The target is a 4Fe-4S ferredoxin-type domain-containing protein.

Target sequence (residues cited without a prefix): MAIKITDECINCGACEPECPNNAIYDAGAAWRFSDGTGLRGVIDFGEGNTLNAEETQAALSDDIYYIVPDKCTECVGFHDEPQCAAVCPVDCCVDDEDIRESEEELLAKKEWLHLGE

Starting antibody Fv (heavy chain H: and light chain L:, each numbered sequentially): VH: EVQLVESGGGLVQPGGSLRLSCAASGFTFSDYLMNWVRQAPGKGLEWVGEIRKAADGSTTHYAESVKGRFTISRDDSKNSLYLQMNSLKTEDTAVYYCARGYQFLLLGQRNKPPEAPWGQGTTVTVSS VL: DIVMTQTPLSLSVTPGQPASISCKSSQSLVMPFLINQLNWVLQKPGQSPQRLIYEASRRDSGVPDRFSGSGSGTDFTLKISRVEAEDVGVYYCMQTKDLTTFGQGTKLEIK

A model of the two together, with the target as the first chain:
């Protein structure tokens, strides 16, 4: 399952540098696919849905640090466990039961995020 | 309330032309890929073609059965989708639907399922 | 073109019993983030088509919980846990990965 940050977050920032994909952002910060990845230019998601990897996207939270699930691999292929959860002093980095991804899917996502590096 | 309303259907002879319209309301039309889909009497659904949003260059794609004869266009200022049908054949007899492509939502943006509305259809009959 | 093959093409079910419809694609429907571009559409008698399931397994708004989609890659299934009279119609799988193509349709009738 993807990782999310709960509202128990104290905004300490310890989790942000631990993400191998730069999936974690400060409260209110806009995010980009290109941050910490090999993604550049236009990404085509099918059905005419496109994004520019270098264009900013709206923050997912104005109040606390947040994890972009589209950039989260649960650290599969990098570490044995999610590093953001390992360092959180309040244990607020938890499984997101609404976003279920298999190990095979997370490995493919890792390869896609870092293609051309 | 998202709505799509097709119009312009009717009876036409083989070799004739007809222009269908689809009026859209309740959403930002320019953000969406649009489709034409048809259904011949007693048959299944058949995709006719698509037109992509303006940000993607409003490019079009067509089923092989209509390529060269049908032209899809859009007018984002009028929230309208069009299907120009030329060189009509009896095989083109069908109910024609317009259907909105859904806007792909990133995983972090999925608070509600995206809508994928279909119009009510307009009937085209190609007969001598 | 991606070919979509449905089985069965016709299904007669006693009310309250489960129903299952299979859809196979000629190519993988997986997109980036492993999203399957597979939809299930129902056309009730005399009505326009309506989408039931998108991304293989996600229910559209207002679709009853008795409908569920599953599968990935090339093999997909729509299940109805307990068929009701209002479920009659023709069910289509529809891929949107490379243009759009439909399966042949599965006509669901009440026995």
């Amino acid at each position: 399952m993807a990782i999310k940050i709960t509202d128990e977050c104290i905004n300490c920032g310890a989790c942000e540098p631990e993400c191998p994909n730069n999936a974690i952002y400060d409260a209110g910060a806009a995010w980009r696919f290109s941050d910490g990845t090999g993604l550049r230019g236009v990404i085509d998601f099918g059905e005419g849905n496109t994004l520019n990897a270098e264009e900013t996207q709206a923050a997912l939270s104005d109040d606390i640090y947040y994890i972009v699930p589209d950039k989260c691999t649960e650290c599969v292929g990098f570490h044995d466990e999610p590093q953001c959860a390992a360092v959180c002093p309040v244990d607020c980095c938890v499984d997101d039961e609404d976003i279920r991804e298999s190990e095979e899917e997370l490995l493919a996502k890792k390869e896609w995020l870092h293609l051309g590096e | 309330e998202v709505q799509l309303v097709e119009s312009g259907g009717g009876l036409v002879q083989p070799g004739g032309s007809l222009r269908l319209s689809c009026a859209a309301s309740g959403f930002t039309f320019s953000d969406y890929l649009m489709n034409w889909v048809r259904q011949a009497p007693g048959k299944g659904l058949e995709w006719v073609g698509e037109i992509r949003k303006a940000a993607d260059g409003s490019t079009t794609h067509y089923a092989e059965s209509v390529k060269g004869r049908f032209t899809i266009s859009r007018d984002d200022s009028k929230n309208s989708l069009y299907l120009q049908m030329n060189s009509l054949k009896t095989e083109d007899t069908a109910v024609y639907y317009c259907a909105r492509g859904y806007q792909f939502l990133l995983l972090g943006q999925r608070n509600k399922p995206p809508e994928a509305p279909w119009g009510q259809g307009t009937t085209v009959t190609v007969s001598s | 073109d991606i070919v979509m093959t449905q089985t069965p093409l016709s299904l007669s079910v006693t009310p309250g019993q489960p129903a299952s419809i299979s859809c196979k694609s000629s190519q993988s429907l997986v997109m980036p983030f492993l999203i399957n571009q597979l939809n299930w559409v129902l056309q009730k008698p005399g009505q326009s088509p309506q989408r039931l399931i998108y991304e293989a397994s996600r229910r559209d708004s207002g679709v009853p919980d008795r409908f569920s989609g599953s599968g990935s890659g090339t093999d997909f299934t729509l299940k109805i846990s307990r068929v009701e009279a209002e479920d009659v119609g023709v069910y289509y799988c529809m891929q949107t990965k490379d243009l759009t193509t439909f399966g042949q349709g599965t006509k669901l009738e009440i026995k």

All structures and outcomes described here are computed predictions, and none has been measured experimentally.

Round 1 introduces L:F33S in CDR-L1. Predicted binding by this variant surpasses that of the starting design, and it becomes the reference, the design on which further replacements are made and judged. The phenylalanine lies against F45 and W112. Serine keeps the F45 contact and forms a hydrogen bond to the backbone of D44, while the backbone of neighboring L:P32 gains one to W112. The smaller side chain may let the loop settle where both bonds can form.

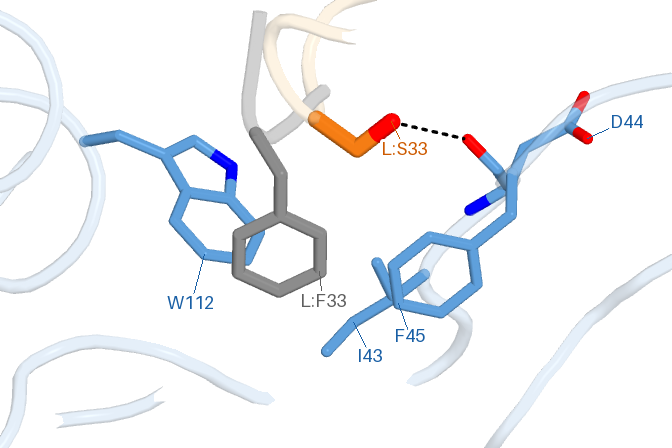
L:F33S is shown with the old side chain in gray, the new one in orange, and target residues I43, D44, F45 and W112 in blue. Here and below, any dashes link polar atoms that lie close in one sampled model; the text goes by what most predictions agree on, which may be fewer bonds.

In round 2, computed scoring of H:G101M + L:T96R against the target places it below the reference, which is kept. In the reference, H:G101 in CDR-H3 only grazes E47, whereas L:T96 in CDR-L3 rests against it and hydrogen-bonds to it. The variant cannot be placed reliably on the target. Two longer side chains may crowd E47 despite the complementary charge of arginine, but their effects cannot be separated.

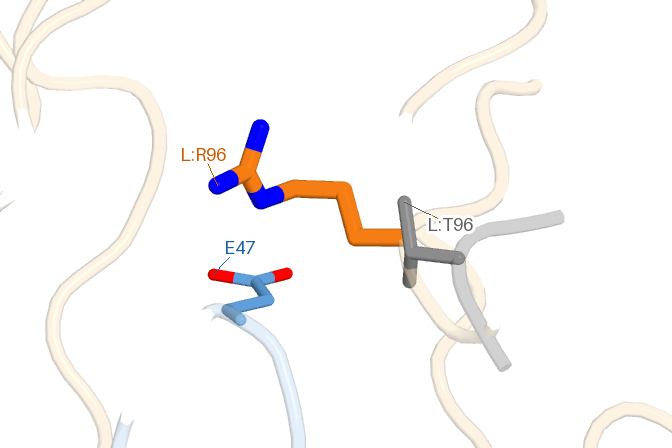
L:T96R is shown beside target residue E47.

In round 3, the structural model indicates that L:T100I leaves binding essentially unaffected, and the replacement is not adopted. Neither threonine nor isoleucine at this CDR-L3 position makes a persistent contact with the target, which probably explains why losing the hydroxyl matters little.

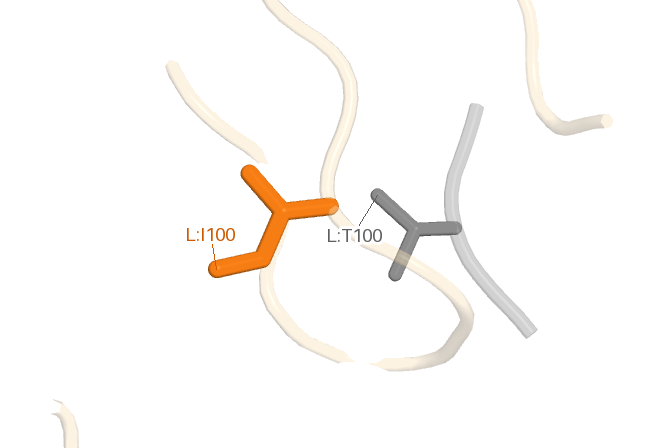
L:T100I is shown with no target residue close enough to be drawn.

In round 4, predicted binding by the H:G108D variant trails that of the reference, so glycine stays. This CDR-H3 glycine hydrogen-bonds to D70 through its backbone. Aspartate reaches L60 and P69, but loses that bond and brings a negative charge close to D70. The contact between L:I35 and F45 also disappears. The lost interactions and the repulsion plausibly outweigh the added packing.

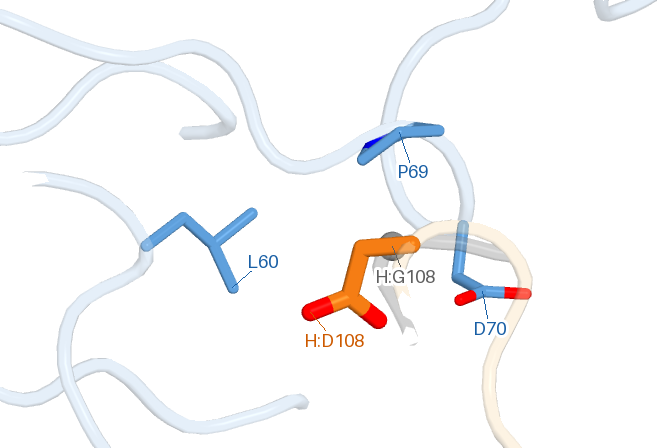
H:G108D is shown with target residues L60, P69 and D70.

Round 5 combines H:L33I + L:S33D. Computed scoring places the pair below the reference, and both are dropped. Beforehand, H:L33 in CDR-H1 makes only marginal contact with E47, while L:S33 touches F45 and bonds to the D44 backbone. No dependable structure emerges for the variant. Aspartate lacks the serine hydroxyl and would put a negative charge near acidic D44, a possible cause, although the isoleucine may also contribute.

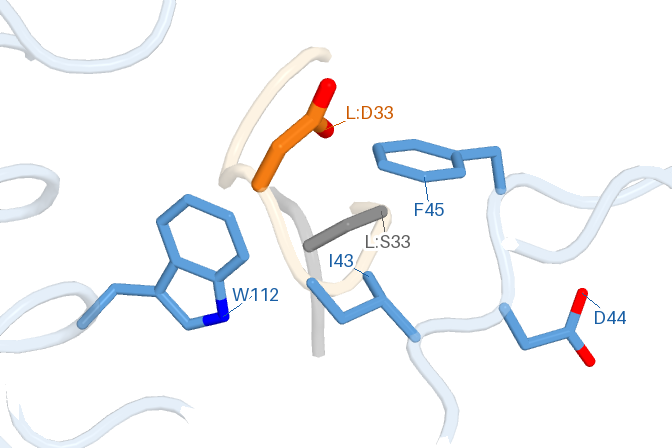
L:S33D is shown with target residues I43, D44, F45 and W112.

Round 6 tests H:F104Y + L:S33F. According to the structural model, the pair decreases binding, and the reference stands. H:F104 in CDR-H3 sits against F45 and N49, and L:S33 supplies the bond to D44. The variant's placement is too uncertain to assign new contacts. Restoring phenylalanine reverses the favorable replacement of round 1 and could suffice to explain the decline, so the effect of the tyrosine hydroxyl remains unknown.

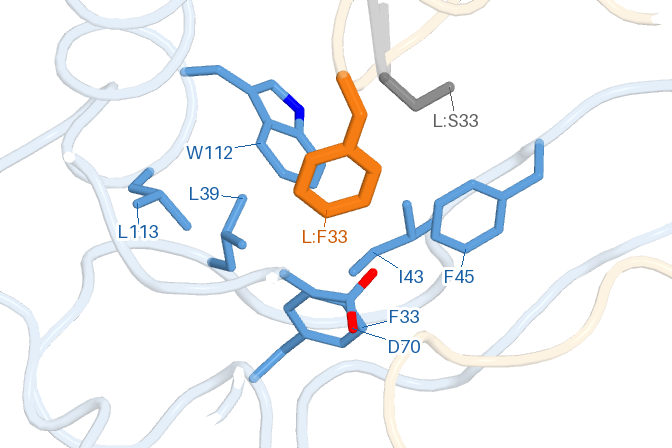
L:S33F is overlaid on the reference pose, with target residues F33, L39, I43, F45, D70, W112 and L113.

In round 7, modelled binding by the H:L107I variant falls short of the reference, and leucine is retained. This CDR-H3 residue nestles against P69, D70 and I99, and its backbone hydrogen-bonds to D70. With isoleucine, the complex is not confidently predicted. Because the two residues match in size and are both hydrophobic, the result suggests that side-chain shape and reach matter here.

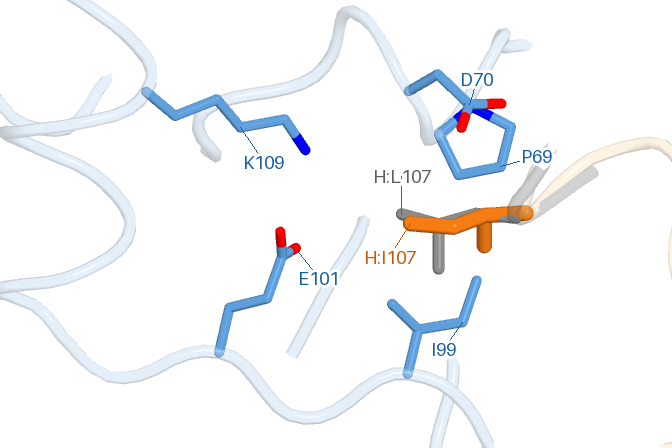
H:L107I is shown with target residues P69, D70, I99, E101 and K109.

In round 8, computed scoring of H:D56Q + L:T96H places it above the reference, and both replacements are carried forward. H:D56 in CDR-H2 scarcely reaches G48, whereas the longer, neutral glutamine lies against it and hydrogen-bonds to the backbones of E47 and G48. Histidine preserves the packing and hydrogen bond that L:T96 makes with E47, although H:Y102 loses its contact there. An amide that donates hydrogen bonds should suit this acidic loop better than a carboxylate, but neither replacement is tested alone, so the gain belongs to the pair.

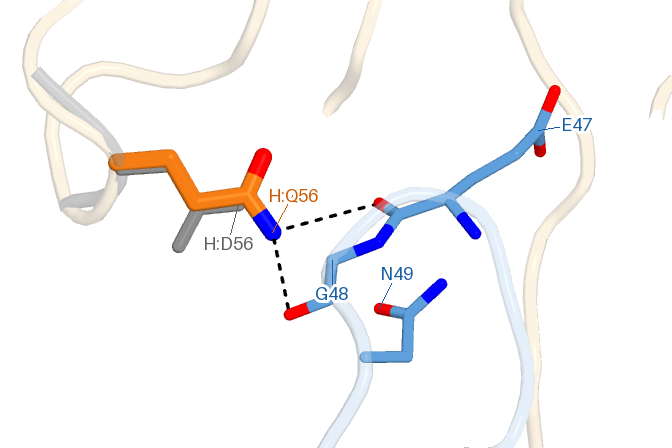
H:D56Q is shown with target residues E47, G48 and N49.

Round 9 introduces H:G108E. According to the structural model, it greatly decreases binding, and it is discarded. The backbone hydrogen bond from glycine to D70 is lost, and glutamate only brushes P69 and D70. As with aspartate, an acidic side chain appears to disturb the loop's close approach to D70, here with almost no packing in return.

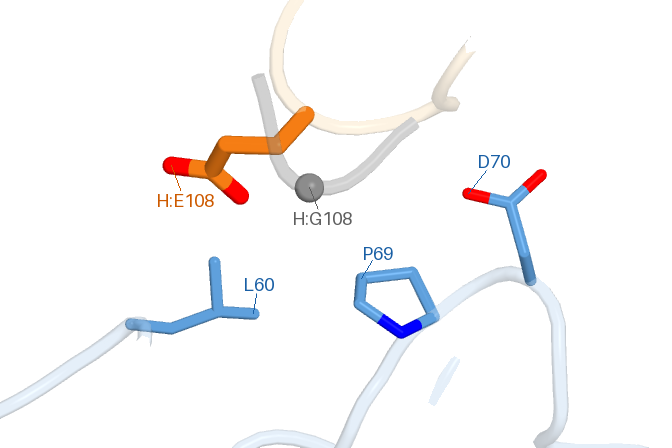
H:G108E is shown with target residues L60, P69 and D70.

In round 10, predicted binding by the H:K53H variant trails that of the reference by a wide margin, so lysine stays. This CDR-H2 lysine makes only glancing contact with N49, and the variant has no reliable placement. Its positive charge might be useful against an acidic target, but the direct contacts do not explain so large a loss.

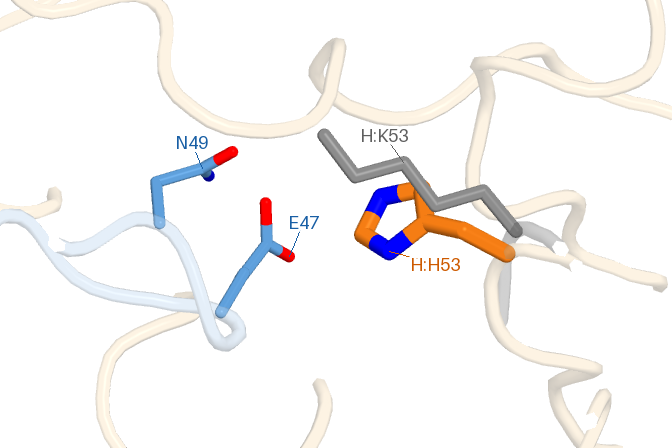
H:K53H is overlaid on the reference pose, with target residues E47 and N49.

In round 11, computed scoring of L:M31N places it far below the reference, which is unchanged. Methionine at this CDR-L1 position lies against D44, while asparagine contacts F45 instead. L:P32 gains packing against W112, but H:Q56 loses its hydrogen bond to the E47 backbone. A shorter, polar residue may fit this stretch of the target less well, with effects that extend to the heavy chain.

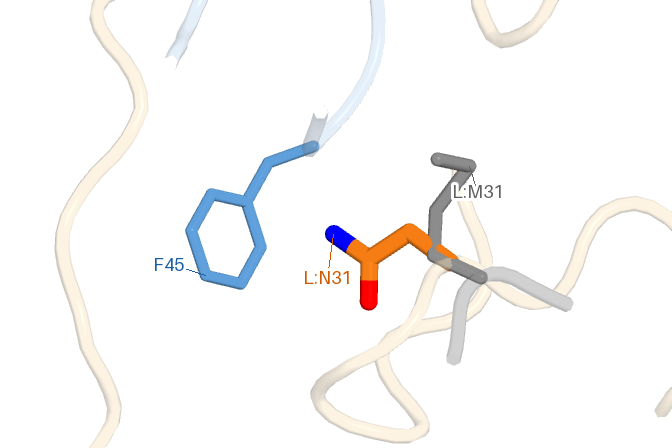
L:M31N is shown beside target residue F45.

Round 12 tests H:L106Y. The structural model predicts a sharp decrease in binding, and leucine is kept. From CDR-H3, this leucine fits among W31, F33, F45, L51 and D70, a largely hydrophobic pocket on the target. The tyrosine variant yields no trustworthy complex. Its larger ring and polar hydroxyl are probably hard to accommodate in that space.

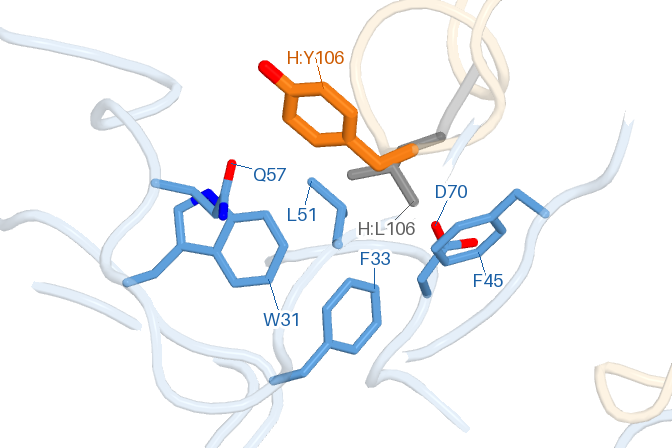
H:L106Y is shown with target residues W31, F33, F45, L51, Q57 and D70.

In round 13, predicted binding by the H:L107A variant lags far behind that of the reference, and it is set aside. Alanine retains the P69 contact and the backbone hydrogen bond to D70, but gives up leucine's packing against D70 and I99. L:R59 also comes near the similarly charged R100. Together with round 7, this suggests that the backbone bond is not enough and that the site favors leucine's particular shape.

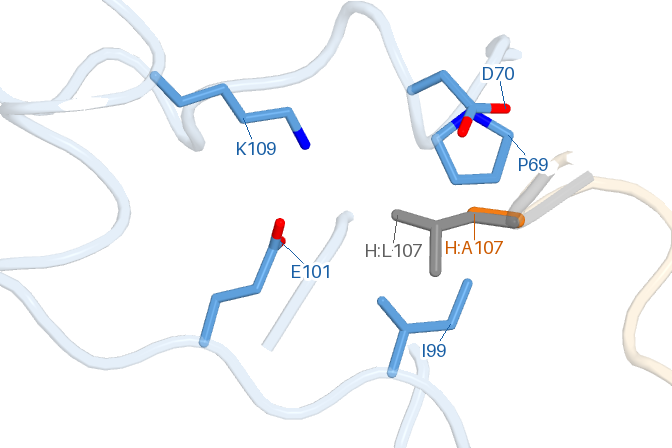
H:L107A is shown with target residues P69, D70, I99, E101 and K109.

In round 14, computed scoring of H:R52Y places it above the reference, and the variant takes over that role. The CDR-H2 arginine only skims E47 and G48, forming no salt bridge, whereas tyrosine rests against E47. The ring may offer the glutamate side chain a firmer surface than flexible arginine does. The gain comes even though H:Q56 loses its packing against G48 and L:R59 approaches the positive charge of R100.

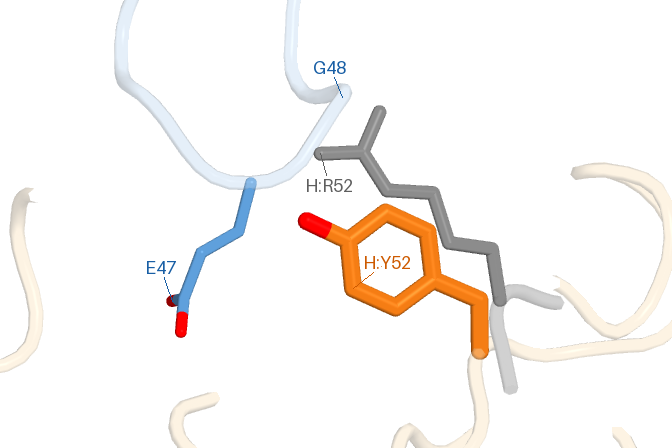
H:R52Y is shown with target residues E47 and G48.

Round 15 combines H:G108W + L:M31S. According to the structural model, the pair strongly decreases binding, and neither is retained. Tryptophan contacts L60 and P69 but lacks glycine's backbone bond to D70. L:M31, which lies against F45 and G46 in this reference, gives way to a serine with no lasting target contact. L:S33 also loses its bond to D44. H:Q56 regains packing against G48 and L:R59 moves away from R100, apparently without compensating. Either replacement could be responsible.

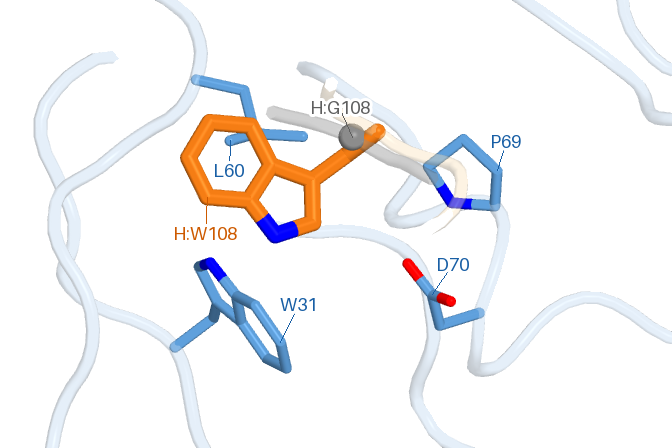
H:G108W is shown with target residues W31, L60, P69 and D70.

In round 16, predicted binding by the H:G108S + L:S33F variant trails that of the reference, which is kept. H:S108 preserves the backbone bond to D70, adds another hydrogen bond to it and touches L60 and P69. L:F33 contacts the target's F33 and F45 but forfeits serine's bond to D44. Nearby, L:Q37 loses its bond to the F45 backbone and L:L34 trades W112 for E105, while L:P32 gains packing against W112 and H:Q56 against G48. The disturbance of CDR-L1 is a plausible cause, consistent with round 1, but the effect of H:G108S alone is unresolved.

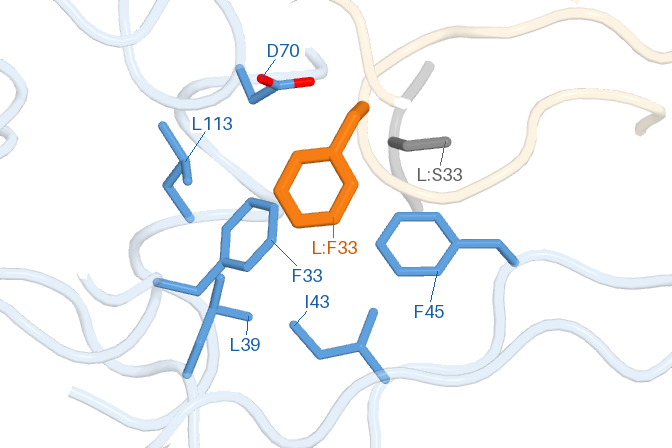
L:S33F is shown with target residues F33, L39, I43, F45, D70 and L113.

The best design overall is that of round 14, carrying H:R52Y + H:D56Q + L:F33S + L:T96H. It is predicted to bind far better than the starting design, and its interface is modelled with moderate confidence.

Final sequences: VH: EVQLVESGGGLVQPGGSLRLSCAASGFTFSDYLMNWVRQAPGKGLEWVGEIYKAAQGSTTHYAESVKGRFTISRDDSKNSLYLQMNSLKTEDTAVYYCARGYQFLLLGQRNKPPEAPWGQGTTVTVSS VL: DIVMTQTPLSLSVTPGQPASISCKSSQSLVMPSLINQLNWVLQKPGQSPQRLIYEASRRDSGVPDRFSGSGSGTDFTLKISRVEAEDVGVYYCMQHKDLTTFGQGTKLEIK

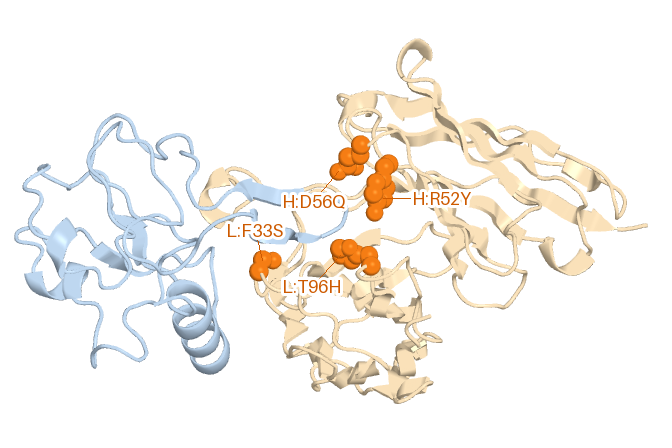
The whole final complex is shown with the target in pale blue, the binder in pale orange, and side chains that differ from the start as orange spheres.

Against this target, the predictions favor a hydrophobic CDR-H3, with H:F104 against F45 and N49, H:L106 in the pocket lined by W31, F33, F45 and L51, and H:L107 across P69, D70 and I99. The backbones of H:L107 and H:G108 bond to D70, and glycine remains the best-supported residue at H:108. Around E47 and G48, the preference is for uncharged rings and hydrogen-bond donors, namely H:Y52 and the pair H:Q56 and L:H96, with lysine retained at H:53. In CDR-L1, it is for a long nonpolar side chain at L:31 and a small hydroxyl-bearing one at L:33 along D44 to G46, supported by L:Q37 at F45 and by L:P32 and L:L34 on the helix carrying W112.

The predictions argue against acidic residues at H:108, tyrosine at H:106, a shortened or differently branched side chain at H:107, histidine at H:53, short polar residues at L:31 and phenylalanine at L:33. Like charges remain close at H:E50 with E47 and at L:R59 with R100, and the value of replacing either binder residue is untested.